Scientist: The target is a MerR family transcriptional regulator from Lactobacillaceae, possibly just one domain of it. The site in question spans helices and neighbouring loops.

Its sequence is: MEEISKYGKRLHEIIRPDKILLSIRDAARASEVTDTQVRYWIKSGYLSTVKADNGAIKLGIGQIPLIRIIKAFMDEGYTLPAAAEKAQASREIVHSLSKLLLSRLGNIEKTEDGTIFDFGPLDEDPTQHVYGVDAGDQVKFIVQTAEK

The starting antibody Fv is: VH: EVQLQESGPSLVKPSQTLSLTCSVTGDSIAEGQWSWIRKFPGNKLEYMGYIYDEDNTFYHPSLKSRISITRDTSKNQHYLQLSSVTTEDTATYYCANEMFEYWGEGTLVTVSA VL: DIVLTQSPATLSVTPGDSVSLSCRASQSVDRSFHWYQQKSHESPRLLIKYISESVSGIPSRFSGSGSGTDFTLSINSVETEDFGMYFCQQKEIKPVTFGGGTKLEIK

The predicted pose of the binder on its target:
């Protein structure tokens, strides 16, 4: 675990989704919906916005998954209000999963057999670490004693 | 205050096309979903369909072959056309916003030979 | 399509009575279930949204309850202005559907 490991720790500190702001047009394009849909969903209270220093309405990049989940539920036959409610509940789960993974991610090692993600000590036995292994065709978790 | 008002002929002959206008004040029809609903004699309500962004539409499957909903955003109006009408299309026709919070006054259309 | 079956079709009461109107759905509806009132020569008006949520301007004698496939609109101490038609609506799965209505009339 060499140079990649120190950049892995910095990677999750560098990505700040709450600081990436998009115009309505950019958010619509990124989500594959129309500008009119995004404006209406803001007006209806389904999306969160901030005002930029110049007074323009912006959306945080975290709203993009929400827009796409709303669209997915609508494509399944739900009405917009029902889709928005379901999307909010789904977003809370995804946010919690992301928080779990990113808060624990430490070293990353690229090997000839794949990439190893060190999620740090197991709380119940700190001598062991939880590792994620991405071998390309297989993704798995293992628990292994940390090397000295 | 959002207000909707239906207009059009009150009498239509069988096999003709029923054409109605919904005029909206207090909100723009360029955004959101704008619906048509009808109430038959006997008080049954039927959701007919709506128009939304980019002139996309959703129609109730039972009406899909006969219905057309269009709009003119410069006049803030949307329109219902129902082709090949029969006496079973006699109903009071309403327009409404997406949340069904605001309804027009309704217009009775009688289909009679 | 989700079919909404309202019962009774007609309910005759004296002002001051408390009543319950039933609506049964052909399949489960999570939250987007609403009640409307339509008086003679008027357009429908929203009474209760999301099963049980109050609507601004609607008297507190109106309340809603239910879940799954069984829903109820309750009117505590009916007033003469309450006579008319009552419709349930599901707005969760397209197409939006309405119940057949219950007529509330003076006995």

Colleague: All structures and binding outcomes here are computed predictions, not measurements. Numbering runs sequentially along each chain, without an antibody scheme. The starting Fv has no reliably predicted placement on the target.

Scientist: Could heavy-chain Y52E cost the binder some grip?

Colleague: No, the predicted grip tightens. The Fv now takes up a defined position, yet this CDR-H2 glutamate makes no consistent target contact, so its contacts don't explain the gain. This becomes the working design.

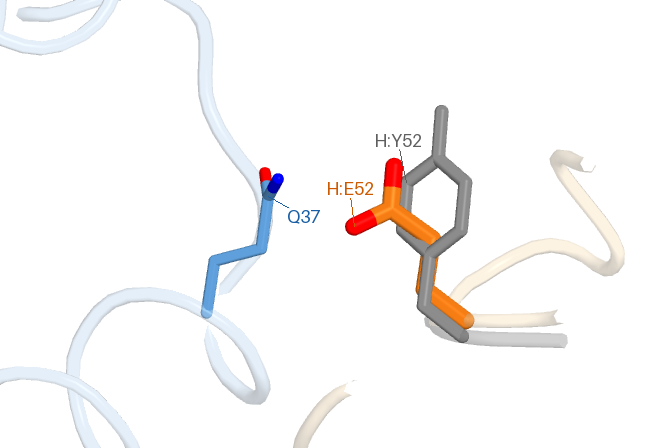
Heavy-chain Y52E is shown near target Gln37, with the old side chain gray, the new one orange and the target blue. Each close-up shows one of several predicted models, with close polar atoms joined by dashes; the text counts only contacts that most of the models share.

Scientist: True or false: adding heavy-chain G32E would favor binding.

Colleague: False; predicted binding is far worse. The CDR-H1 glycine only grazes target Tyr40, and with glutamate the Fv has no dependable placement. There may be too little room for a side chain. Glycine stays.

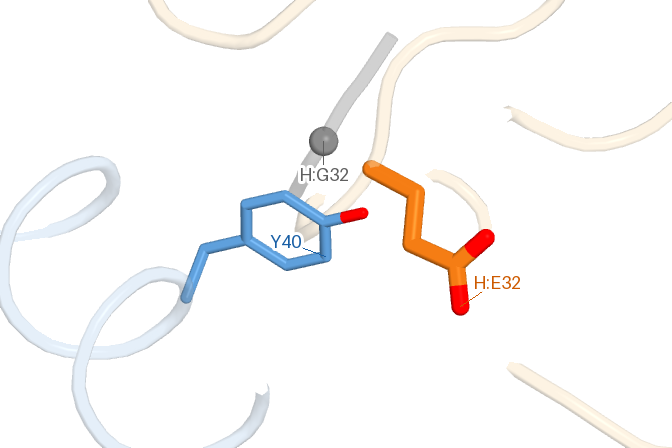
Heavy-chain G32E is overlaid on the earlier pose beside target Tyr40.

Scientist: Imagine changing only light-chain E92Y. How would affinity compare?

Colleague: Much higher, as modelled. Both CDR-L3 residues rest against target Tyr78 and form a backbone-to-backbone hydrogen bond with target Thr79. Tyrosine trades contact with target Ala82 for a hydrogen bond to target Lys86, while heavy-chain Glu98 leaves target Tyr40. An aromatic ring probably suits the neighbouring target tyrosine better than a carboxylate does. The swap is kept.

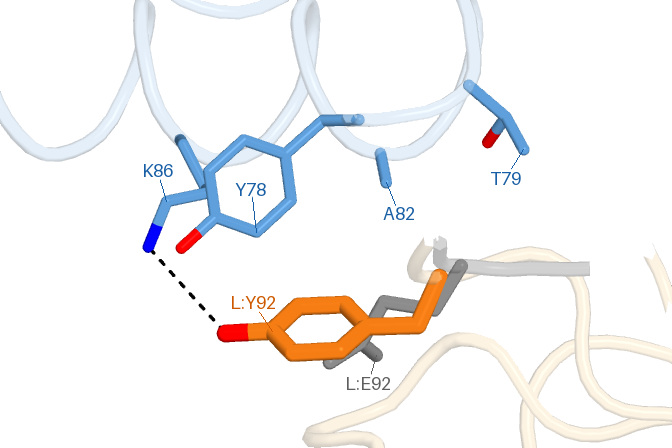
Light-chain E92Y appears with target Tyr78, Thr79, Ala82 and Lys86.

Scientist: Does light-chain S32F improve recognition?

Colleague: Yes, predicted recognition improves. The CDR-L1 serine scarcely reaches target Ala82, whereas phenylalanine lies across target Pro81, Ala82 and Glu85, plausibly burying more helix surface. Light-chain Lys94 also gains a hydrogen bond to the target's Met74 backbone, although heavy-chain Met99 leaves target Pro81 and light-chain Asp30 approaches the similarly charged target Glu85. Phenylalanine carries forward.

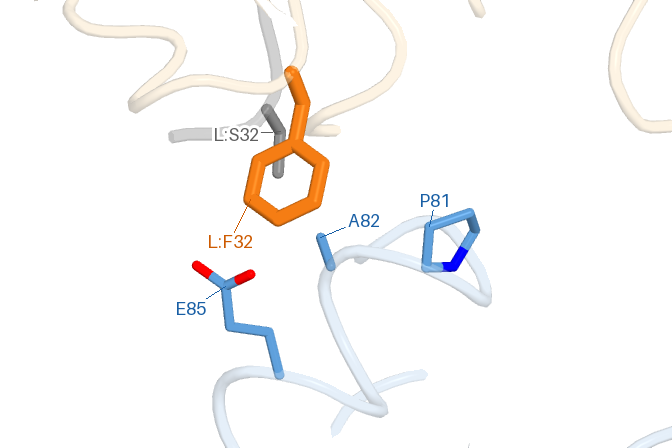
Light-chain S32F is drawn with target Pro81, Ala82 and Glu85.

Scientist: Could heavy-chain G32L weaken the hold?

Colleague: Yes, the modelled hold loosens. Leucine presses against target Tyr40, which glycine only brushes, but heavy-chain Glu31 loses its packing against target Thr36 and Tyr40. Since glutamate also fares badly here, bulk may be disturbing the loop. Glycine remains.

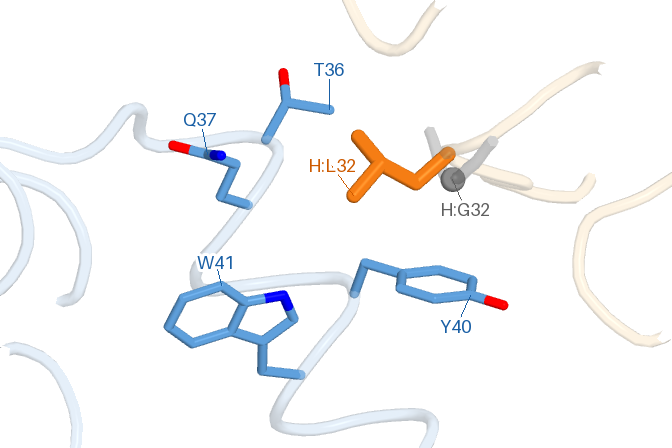
Heavy-chain G32L appears with target Thr36, Gln37, Tyr40 and Trp41.

Scientist: True or false: heavy-chain Q33L would favor binding.

Colleague: False; predicted binding is about the same. This CDR-H1 position exchanges glancing contacts with target Met74 and Leu80 for packing against target Tyr40. Heavy-chain Glu52 gains a hydrogen bond to target Gln37, while heavy-chain Asp53 leaves target Thr36. These changes may cancel, and the swap is dropped.

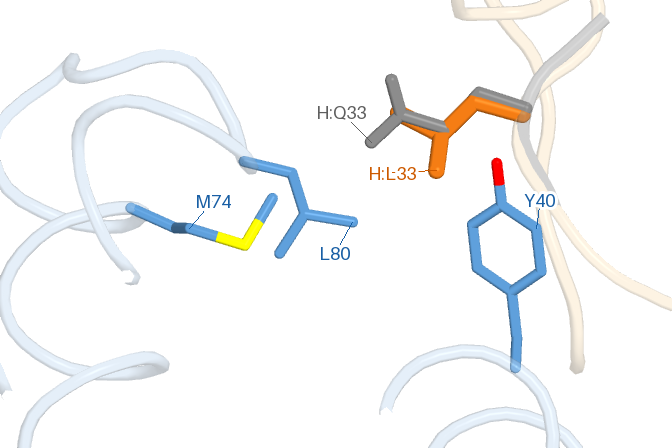
Heavy-chain Q33L is shown with target Tyr40, Met74 and Leu80.

Scientist: Suppose the only difference is heavy-chain E54K. What happens to affinity?

Colleague: Computed affinity is comparable. Either CDR-H2 side chain leans on target Thr34, suggesting that charge matters little there. Light-chain Lys91 gains packing against target Thr79, but heavy-chain Glu31 loses its salt bridge to target Arg39, and light-chain Lys94 its bond to target Met74. Glutamate stays.

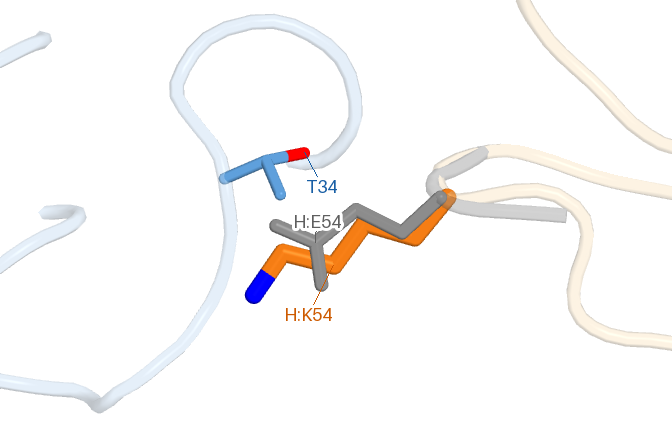
Heavy-chain E54K is drawn beside target Thr34.

Scientist: Does light-chain F32Y+V96I confer better recognition?

Colleague: No, predicted recognition worsens. Tyrosine still covers target Pro81 and Ala82, but hydrogen-bonds to target Glu85 instead of packing against it. Isoleucine in CDR-L3, like valine, just skims target Thr79. The same links to target Arg39 and Met74 disappear, though light-chain Asp30 also moves clear of target Glu85. Neither swap can be blamed alone, and neither is kept.

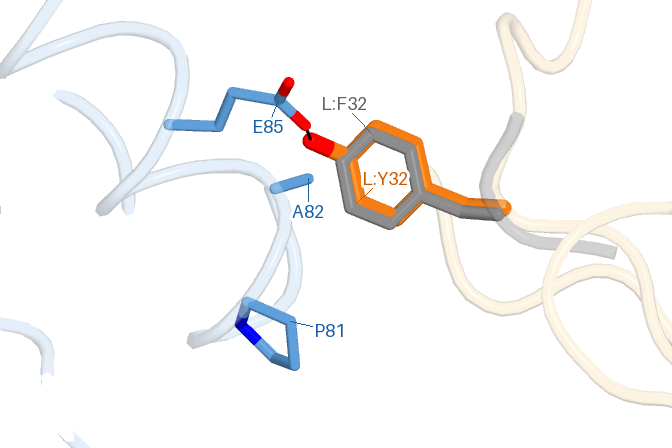
Light-chain F32Y appears with target Pro81, Ala82 and Glu85.

Scientist: Could heavy-chain E31D + light-chain K91D cost some grip?

Colleague: Yes, the predicted grip loosens. The shorter heavy-chain Asp31 keeps contact with target Tyr40 but loses target Thr36 and the salt bridge to target Arg39. Light-chain residue 91 retains its backbone hydrogen bond to target Thr79. Light-chain Lys94 lets go of target Met74 and Tyr78, while heavy-chain Met99 regains target Pro81. The losses may outweigh that gain, but this round cannot separate the swaps. Both are discarded.

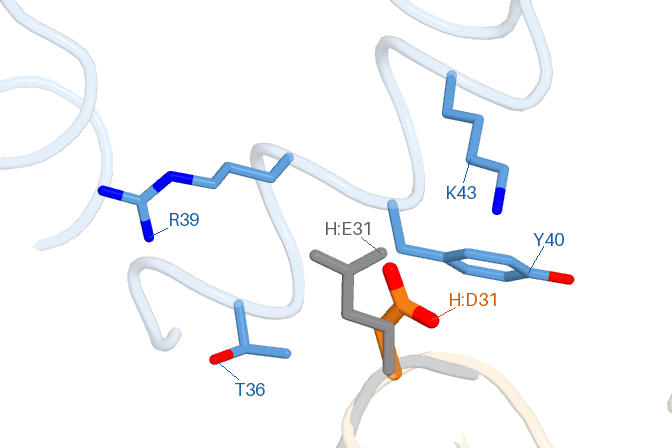
Heavy-chain E31D is shown with target Thr36, Arg39, Tyr40 and Lys43.

Scientist: True or false: heavy-chain D55E + light-chain K91Q would favor binding.

Colleague: True, according to the prediction. In CDR-H2, the longer glutamate reaches target Thr34, where aspartate has no lasting contact. Glutamine keeps the backbone hydrogen bond to target Thr79 and also nestles against that residue. Either added contact could contribute, and both swaps enter the working design.

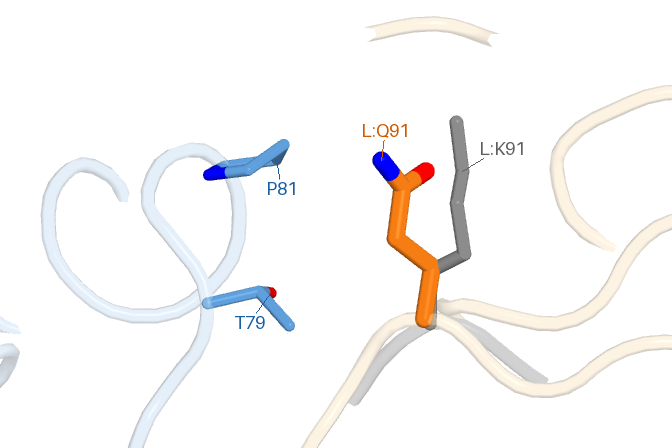
Light-chain K91Q is drawn with target Thr79 and Pro81.

Scientist: Picture that design with light-chain F32M. How does affinity compare?

Colleague: It is predicted to be far lower. Phenylalanine covers target Pro81, Ala82 and Glu85, but with methionine the Fv cannot be placed reliably. A flexible hydrophobic chain apparently cannot replace the flat, rigid ring, so phenylalanine stays.

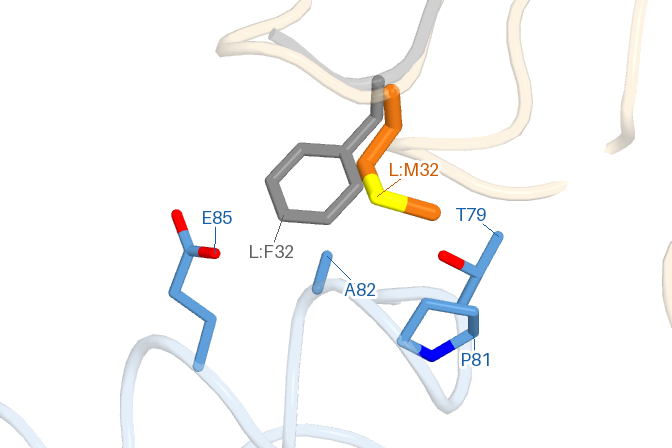
Light-chain F32M is overlaid on the earlier pose with target Thr79, Pro81, Ala82 and Glu85.

Scientist: Does light-chain I93L improve recognition?

Colleague: No, modelled recognition is essentially unaffected. Both isomers sit against target Tyr78 from CDR-L3, so the branching seems unimportant. Isoleucine stays.

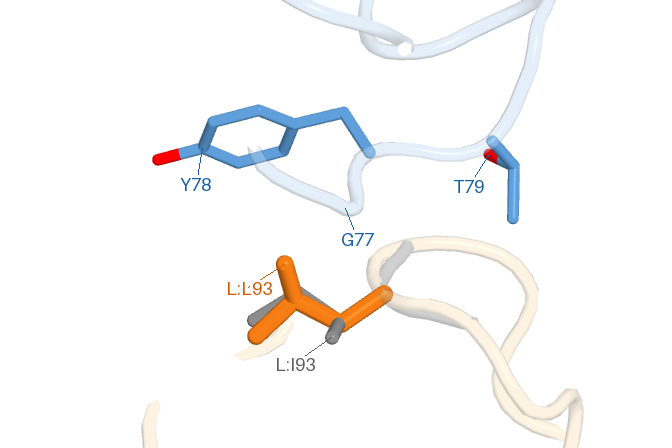
Light-chain I93L appears with target Gly77, Tyr78 and Thr79.

Scientist: Could light-chain I93V loosen the grip?

Colleague: No, the expected grip stays much as before. The smaller valine still meets target Tyr78, although light-chain Arg31 stops packing against target Glu85. The position seems to accept several aliphatic shapes. The working design is unchanged.

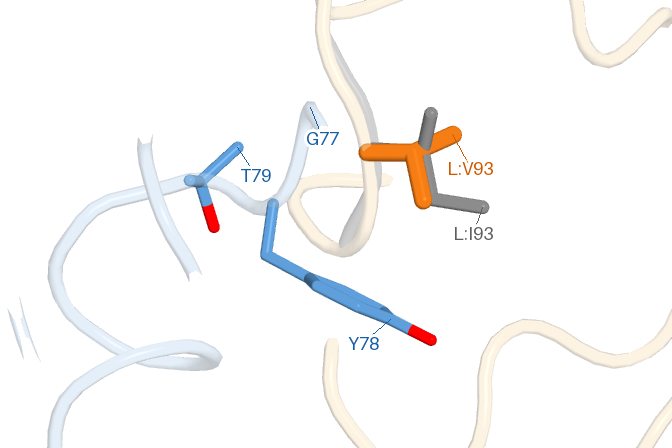
Light-chain I93V is shown with target Gly77, Tyr78 and Thr79.

Scientist: True or false: heavy-chain E31D + light-chain I93L would favor binding.

Colleague: False; computed binding hardly moves. Heavy-chain Glu31 by now rests against target Arg39 and Tyr40. Aspartate keeps the former, loses the latter, and adds a salt bridge and backbone hydrogen bond to target Lys43. Heavy-chain Ala30 gains backbone hydrogen bonds to target Thr36 and Arg39, and leucine maintains contact with target Tyr78. The extra polar links bring no evident benefit, and the pair is dropped.

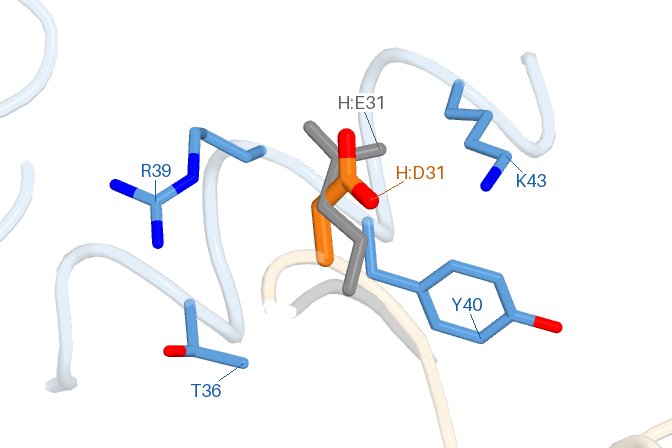
Heavy-chain E31D is drawn with target Thr36, Arg39, Tyr40 and Lys43.

Scientist: Imagine heavy-chain E31D alone. Where would affinity stand?

Colleague: Roughly unchanged, as predicted. Aspartate again trades target Tyr40 for a salt bridge to target Lys43, and heavy-chain Ala30 gains the same bonds. This hints that light-chain K91D drives the earlier paired loss, though the surrounding design differs. Glutamate stays.

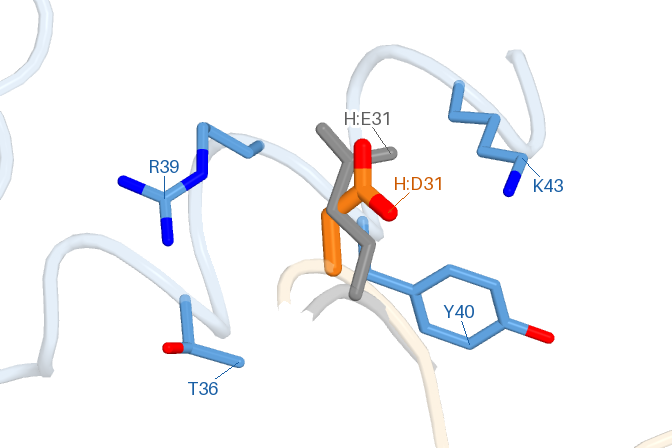
Heavy-chain E31D appears beside target Thr36, Arg39, Tyr40 and Lys43.

Scientist: Does heavy-chain E101D confer better recognition?

Colleague: No, predicted recognition is about the same. Neither CDR-H3 acid consistently touches the target, which probably explains the indifference, although light-chain Arg31 loses its packing against target Glu85. The swap is left out.

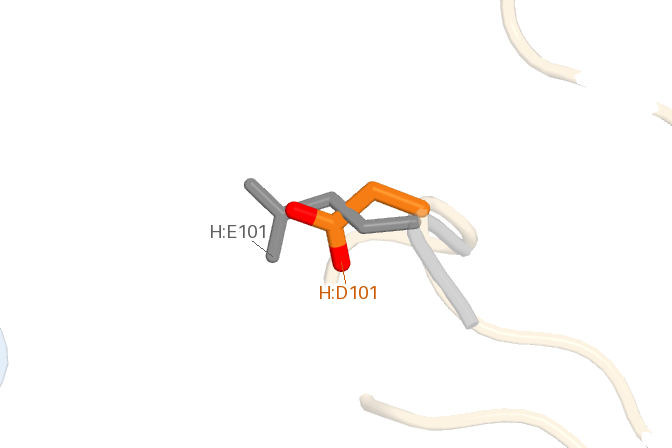
Heavy-chain E101D is shown with no target residue near enough to draw.

Scientist: Could light-chain D30E cost any grip?

Colleague: No, the modelled grip holds about steady. The longer CDR-L1 acid reaches target Lys86 for a salt bridge but remains near the negative target Glu85, which may limit the benefit. Aspartate stays.

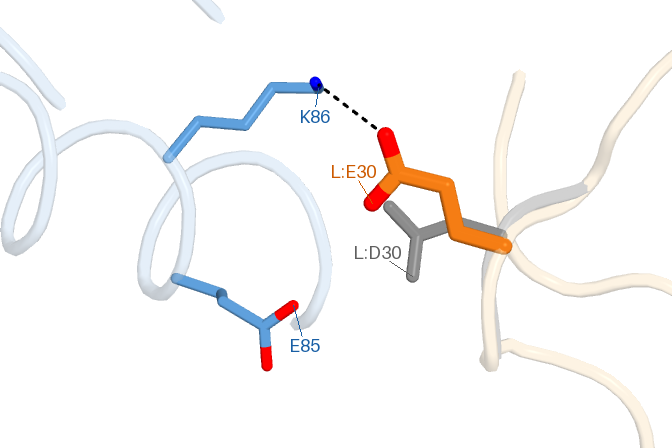
Light-chain D30E is drawn with target Glu85 and Lys86.

Scientist: Which design comes out best overall?

Colleague: The one carrying heavy-chain Y52E+D55E and light-chain S32F+K91Q+E92Y. It is predicted to bind far better than the start, with a confidently modelled interface.

Its sequence is: VH: EVQLQESGPSLVKPSQTLSLTCSVTGDSIAEGQWSWIRKFPGNKLEYMGYIEDEENTFYHPSLKSRISITRDTSKNQHYLQLSSVTTEDTATYYCANEMFEYWGEGTLVTVSA VL: DIVLTQSPATLSVTPGDSVSLSCRASQSVDRFFHWYQQKSHESPRLLIKYISESVSGIPSRFSGSGSGTDFTLSINSVETEDFGMYFCQQQYIKPVTFGGGTKLEIK

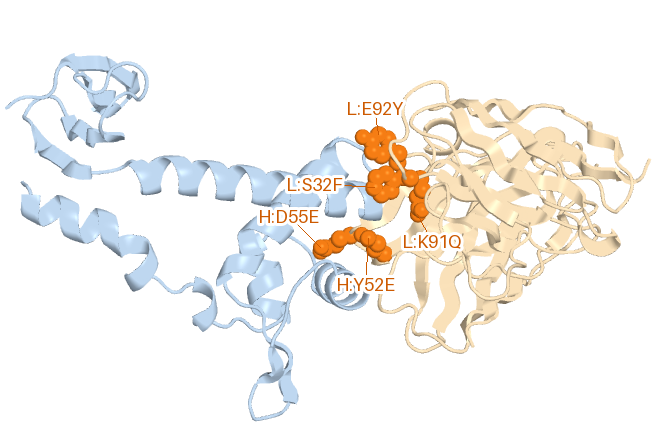
The whole final complex shows the target in pale blue and the binder in pale orange, with side chains that differ from the start as orange spheres.

Scientist: What does this target want from a binder?

Colleague: The predictions favor light-chain aromatics: Phe32 over target Pro81, Ala82 and Glu85, and Tyr92 against target Tyr78. Light-chain residues 91 to 94 hold the target's Gly77 to Thr79 loop through packing and backbone hydrogen bonds, with glutamine fitting at 91 and isoleucine, leucine or valine at 93.

On the heavy chain, they favor glycine at 32 and a polar, acidic CDR-H2, whose Glu52 and Asn56 hydrogen-bond to target Gln37 while its Asp53 and Glu55 meet target Thr34. Heavy-chain Glu55 and light-chain Gln91 are supported only as a pair. Heavy-chain Asp27, Glu31 and Glu98 engage target Lys43, Arg39 and Tyr40, respectively.

The predictions argue against bulk at heavy-chain 32 and methionine at light-chain 32, and less certainly against aspartate at light-chain 91. The light-chain F32Y+V96I pair is also disfavored, and an extra salt bridge alone is no reason to expect tighter binding.